# Mutations in a minibinder against a cyanobacterial PIN domain protein

The target was a PIN domain-containing nucleic acid-binding protein from Cyanophyceae, or possibly one domain of it.

Target sequence: MSIWILDTDCVSLFQRGNLEIVRRLNSVESNEIAITIITVEEQMRGRFQVIRRAASNELASAYQKLQVTFDSLKSFNVLSFTTEAQEIYTDLIHQKLKVGRQDLRIAAIALSMNKILVTRNNQDFSQVSNLFLENWTL

Starting minibinder: SKDKEKAEEVLDILFKNLANGYNLPGLVNGEFEDEFYKKYLPKAAELLAEKPKKYLKEDIIEKFKKPGISKEEAIKKIKEILEKAKKYLEKEKQ

Computed backbone of the complex, before any changes:
Amino acid sequence: MSIWILDTDCVSLFQRGNLEIVRRLNSVESNEIAITIITVEEQMRGRFQVIRRAASNELASAYQKLQVTFDSLKSFNVLSFTTEAQEIYTDLIHQKLKVGRQDLRIAAIALSMNKILVTRNNQDFSQVSNLFLENWTL
Amino acid sequence: SKDKEKAEEVLDILFKNLANGYNLPGLVNGEFEDEFYKKYLPKAAELLAEKPKKYLKEDIIEKFKKPGISKEEAIKKIKEILEKAKKYLEKEKQ
């Protein structure tokens, strides 16, 4: 049963070997960790852009980055953007918070499942009421 | 030595992550951003090559097995991951 959700920034840090996040992931069971489909969307979109812009002599590298990203994302438990999360997201948008739409979608998933959000952006996410936050890079 | 202890920490971290089912893109493609890994991965690879039975603990190897992967395949993947990382770091030093 997952307890923690990594935001997109923290997934990227893990993928690049950030020591503090890697150590924390080692200290818990893998079934206690999740990411969201929003992070999957964001990272895949970035890789598609790399492929679209690649010259012909760069295509192998561009597709390798896509493959590595896909394999990494598959290694996590991935949470869906449910109707429940959608309702919470709609309420958050109406509050006109200074938080990006993708981040609010992640927050809505975390709230809908009563999970702790792992992030470095406590400043933005603390605007979301009832959301528990941890920073694993400290 | 202090370098040996830190290289052993690298092995412990990597094996625990792999046993939990995580893939580390930095390790797979050798693009680490963390200086601790860059510094100690070559020594970690040497330790594993010299004394594989000391560092490839049976209980970690058993957990590394995903459905359809044998013990020998799991050991092979660990060695390949470390060799890729070592080669990447050697290129950066050149």

The site was largely helical. It offered the hydrophobic target residues F14, L19, L25, V68 and F76, together with polar groups such as R16, R23 and N26. The 94-residue binder met it with its first three helices and the loops between them.

All structures and outcomes here were predicted by computation, and none was tested experimentally. Each variant was made from the current lead, the best design up to that point, and compared with it.

## N17→D

The N17→D variant was judged against the starting design, and its predicted binding was worse. In the binder's first helix, N17 had hydrogen-bonded to target N26. Aspartate has a similar shape but is charged and lacks the amide donor, which may have spoiled that pairing. The variant could not be placed reliably on the target.

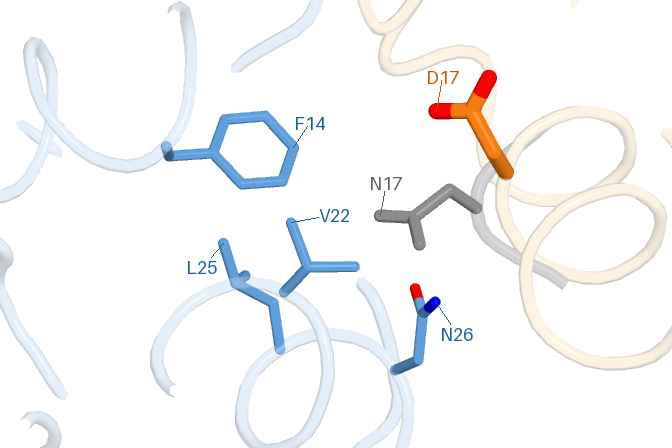
N17→D beside target F14, V22, L25 and N26, with the old side chain gray, the new one orange and target residues blue. In every panel, a dashed line is a polar contact in that particular model; the discussion ignores those that don't recur across predictions.

## N20→S and E33→G

With N20→S and E33→G, computed binding went down. Binder N20 had rested against target S30 and shared a backbone hydrogen bond with it, while binder E33 had formed a salt bridge with target R16. Both side chains shrank, but the new arrangement was uncertain and neither mutation could be blamed alone.

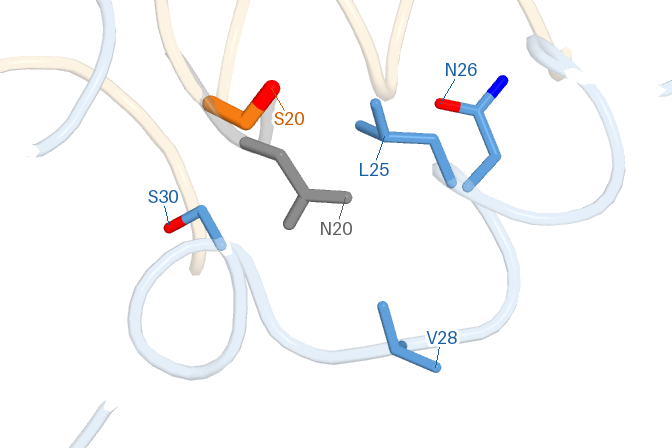
N20→S beside target L25, N26, V28 and S30.

## F36→R

Edited by F36→R, the binder was expected to bind less strongly. F36, in its third helix, had lain against target L19. No dependable complex emerged, but a charged arginine was presumably a poor partner for leucine.

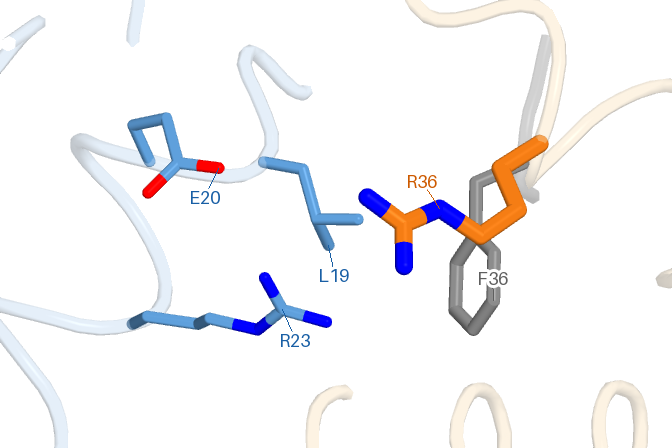
F36→R beside target L19, E20 and R23.

## P25→S and D34→E

Given P25→S and D34→E, expected binding was essentially unaltered. P25, in the binder's second helix, had fitted against target Q15, V68 and S72, which serine only grazed. Binder D34 had hydrogen-bonded to the backbone of target L19, whereas glutamate leaned on target N18. Elsewhere, binder N17 met target F14 and binder E31 formed a salt bridge with target R47, perhaps offsetting the losses. The pair was not kept.

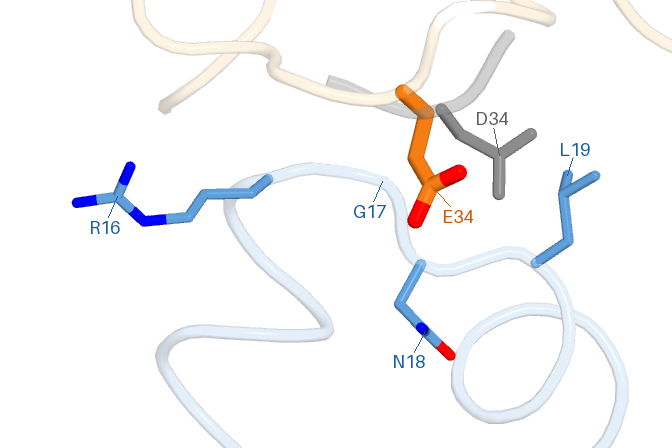
D34→E beside target R16, G17, N18 and L19.

## Y22→R

Y22→R left a weaker binder in the prediction. From a binder loop, the tyrosine had covered target F14, L25, S30 and F76. This mostly nonpolar patch probably suited a ring better than a flexible cation, although the arginine's position remained unresolved.

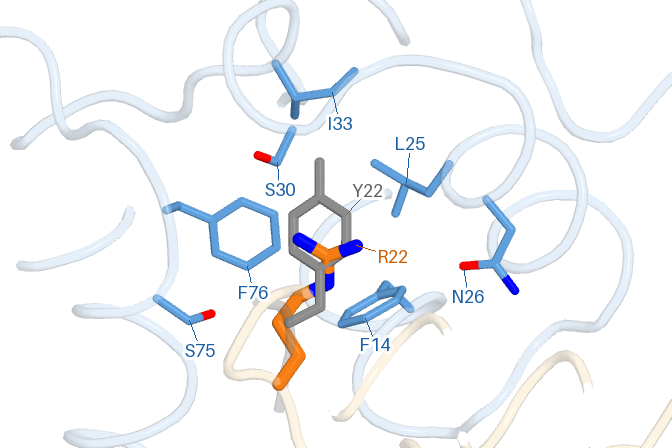
Y22→R among target F14, L25, S30 and F76.

## Y22→N

Relative to the current lead, Y22→N was predicted to bind far worse. The structure was again uncertain. Short, polar asparagine probably could not span target F14, L25 and F76, where arginine's longer chain might have supplied some hydrocarbon surface.

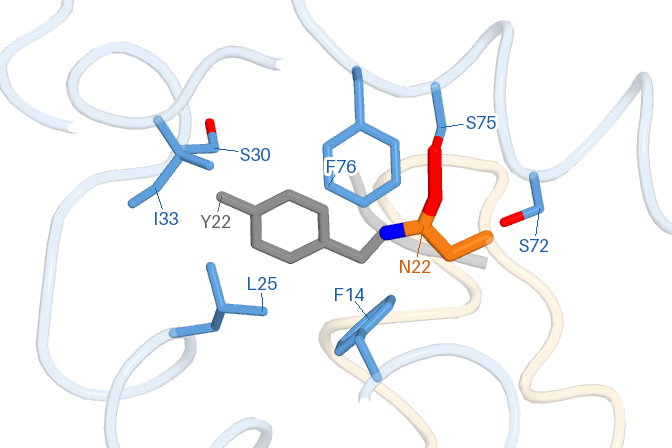
Y22→N among target F14, L25, S30 and F76.

## N29→R and E33→H

The variant carrying N29→R and E33→H was judged worse in modelled binding. Binder R29 settled against target V68, which asparagine had only brushed. Binder H33 still touched target R16 but lacked the salt bridge, and binder Y37 lost contact with target L19. These losses may have outweighed the added packing.

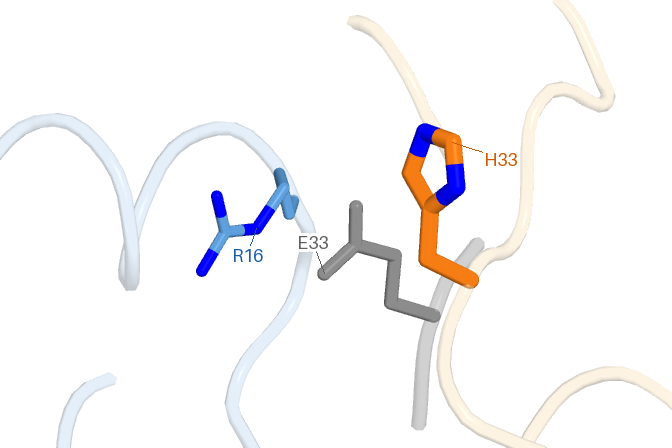
E33→H beside target R16.

## E33→Y

For E33→Y alone, predicted binding fell. Glutamate had both lain along target R16 and paired with its charge, whereas tyrosine scarcely reached it. Like the glycine and histidine variants, this suggested a preference for an acid at this loop position.

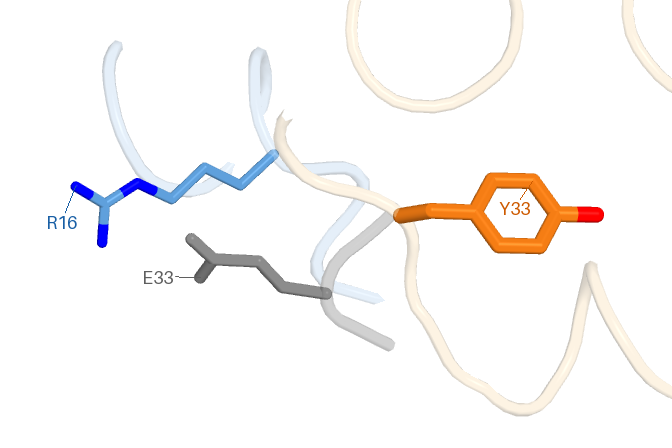
E33→Y beside target R16.

## E9→I

Once edited by E9→I, the binder was expected to bind far less strongly. E9, in its first helix, had formed a salt bridge with target R23. Isoleucine cannot make that interaction, a likely reason for the decline, though no trustworthy structure was available to confirm it.

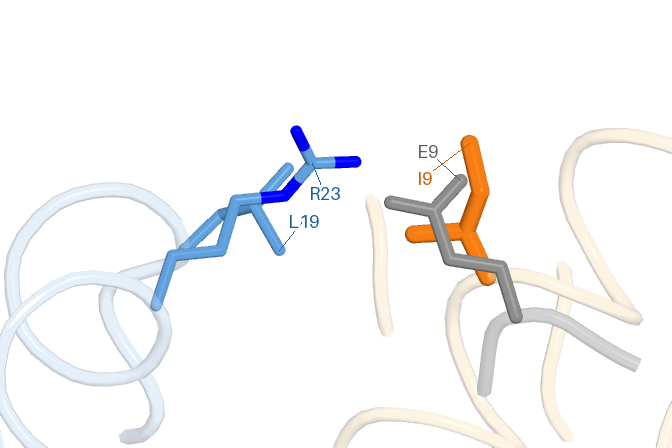
E9→I beside target L19 and R23.

## F32→Y

Given F32→Y, the model expected diminished binding. The binder's loop phenylalanine had only skimmed target R16. Tyrosine rested on target G17, but binder P25 lost its contact with target S72, so accommodating the hydroxyl may have disturbed the neighboring fit.

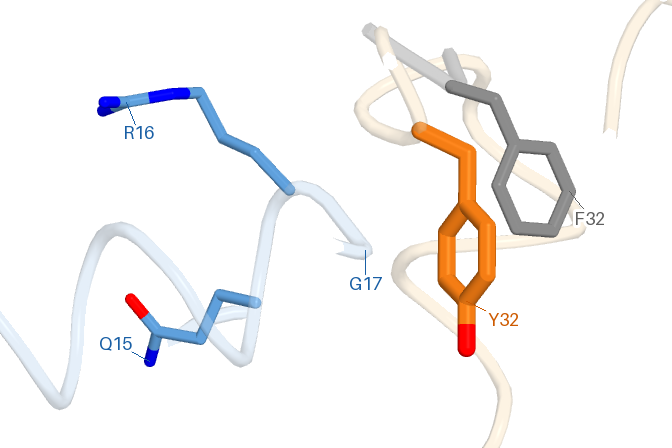
F32→Y beside target Q15, R16 and G17.

## P67→R

P67→R made a stronger predicted binder, which replaced the starting design as the current lead. Neither residue at this position in the fourth helix touched the target consistently. Elsewhere, binder N20 exchanged packing against target S30 for a hydrogen bond to target N26, and binder N23 gained a backbone hydrogen bond with target S75. The effect appeared indirect, and the contacts did not explain its origin.

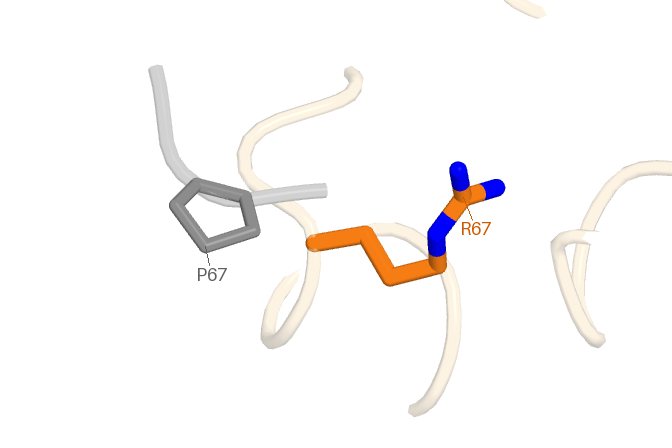
P67→R, with the earlier binder superimposed on the new pose and no target residue near enough to draw.

## N23→V and Y37→W

Relative to the current lead, N23→V with Y37→W was predicted to bind better, and both were carried forward. Binder N23 had touched and hydrogen-bonded with target D71 and S75, whereas valine sat against target S72. Binder Y37 had rested on target G17 in that lead. Tryptophan kept this contact, reached target L19 and hydrogen-bonded to the G17 backbone, as its broad ring and indole NH allow.

Binder E31 also gained salt bridges with target R47 and K65, and binder N17 recovered its hydrogen bond to target N26. The benefit could not be assigned to either mutation separately.

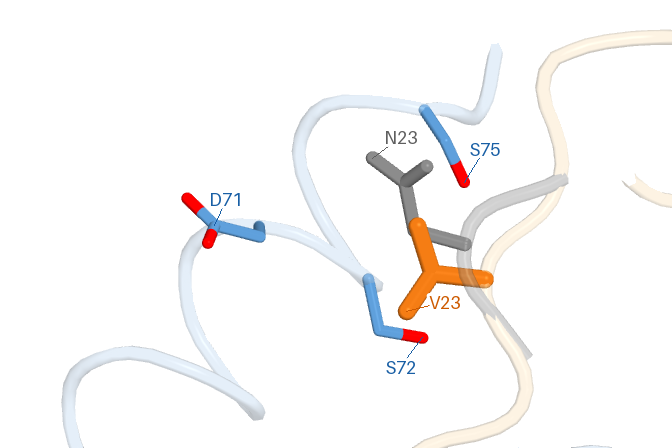
N23→V beside target D71, S72 and S75.

## N17→T

The N17→T variant was judged better in computed binding and became the current lead. Threonine preserved the hydrogen bond to target N26, while binder I13 lost contact with target V22. Unlike aspartate, threonine is neutral and can donate a hydrogen bond. That might explain its tolerance, but the contacts did not account for the gain.

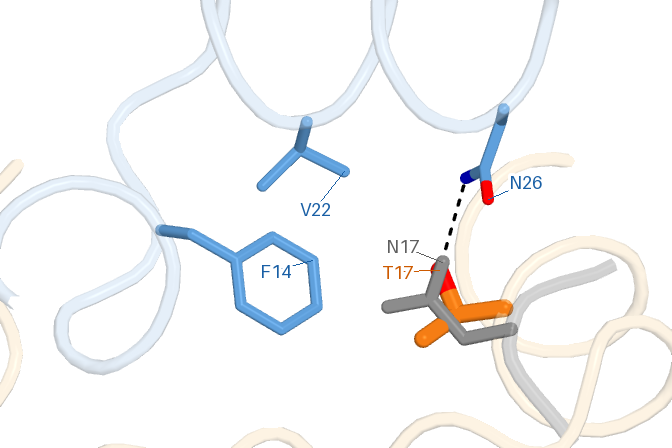
N17→T beside target F14, V22 and N26.

## F36→W

With F36→W, predicted binding stayed about level, and the current lead was retained. Either ring lay against target L19, suggesting that phenylalanine already supplied the useful nonpolar surface.

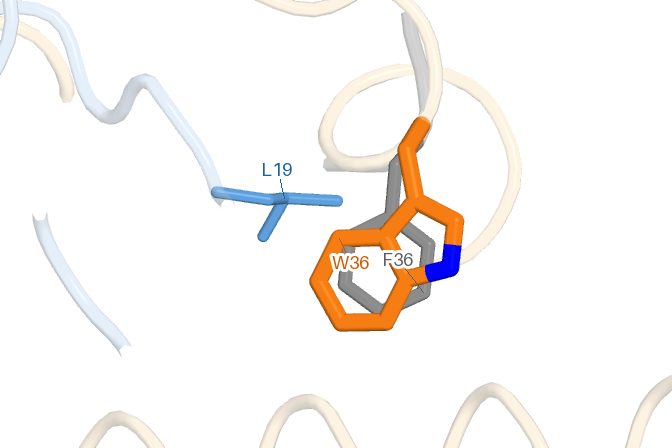
F36→W beside target L19.

## L24→I and W37→F

Edited by L24→I and W37→F, the binder was expected to bind about as strongly, and neither mutation was kept. In the binder's loop, I24 retained leucine's contact with target F14 and added target V22. Binder F37 still covered target G17 and L19 but lacked the indole hydrogen bond.

Binder V23 gained a backbone hydrogen bond with target S72. Binder D34 traded packing against target L19 for a hydrogen bond to its backbone and a contact with target G17. Gains and losses may have cancelled.

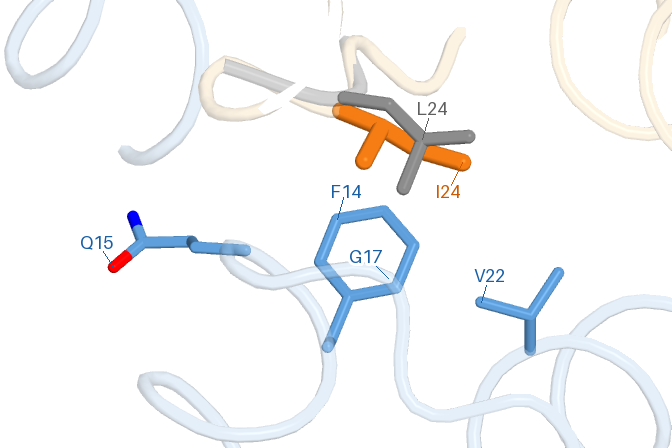
L24→I beside target F14, Q15, G17 and V22.

## K16→M and Y22→V

Given K16→M and Y22→V, expected binding was greatly diminished. In the binder's first helix, methionine leaned on target N26 as lysine had. Valine kept target F14 but lost L25, S30 and F76, and binder V23 parted from target S72. The earlier substitutions of Y22 made the missing ring the likelier cause, although a contribution from methionine could not be excluded.

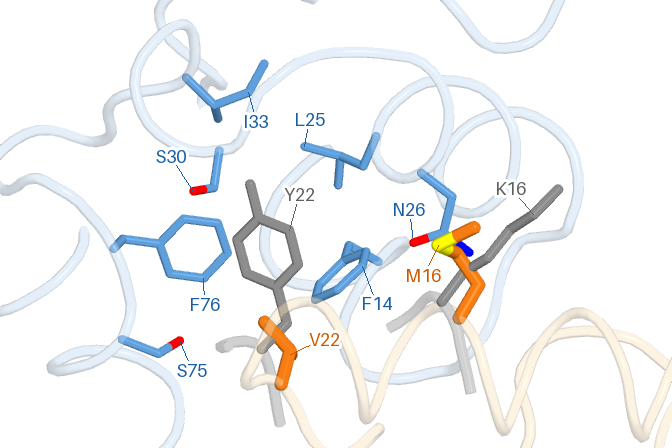
Y22→V and K16→M among target F14, L25, N26, S30 and F76.

## The resulting design

The best design combined P67→R, N23→V, Y37→W and N17→T. It was predicted to bind far better than the start, and its interface was modelled with confidence.

Final sequence: SKDKEKAEEVLDILFKTLANGYVLPGLVNGEFEDEFWKKYLPKAAELLAEKPKKYLKEDIIEKFKKRGISKEEAIKKIKEILEKAKKYLEKEKQ

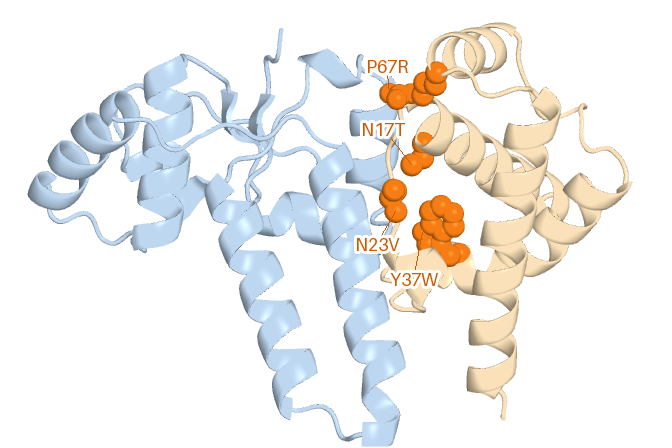
The whole final complex, with the target pale blue, the binder pale orange and side chains that differ from the start as orange spheres.

## What the predictions favored

The clearest preferences were for a large aromatic residue at binder position 22, covering target F14, L25 and F76, and an acid at position 9, facing target R23. Glutamate was also favored at position 33, although in the final complex it met target R16 through packing and a backbone hydrogen bond instead of a salt bridge.

Around these, the predictions favored a neutral hydrogen-bonding residue at binder position 17, opposite target N26, with threonine the best tried. Aromatic rings at binder positions 36 and 37 suited target L19, with some latitude in size. The best design also paired binder E31 with target R47 and K65, carried V23 together with W37, and had arginine at position 67, away from the site.

The predictions argued against replacing the binder's Y22 with a small or charged residue, removing the acids at 9 and 33, or placing aspartate at 17, tyrosine at 32 or arginine at 36.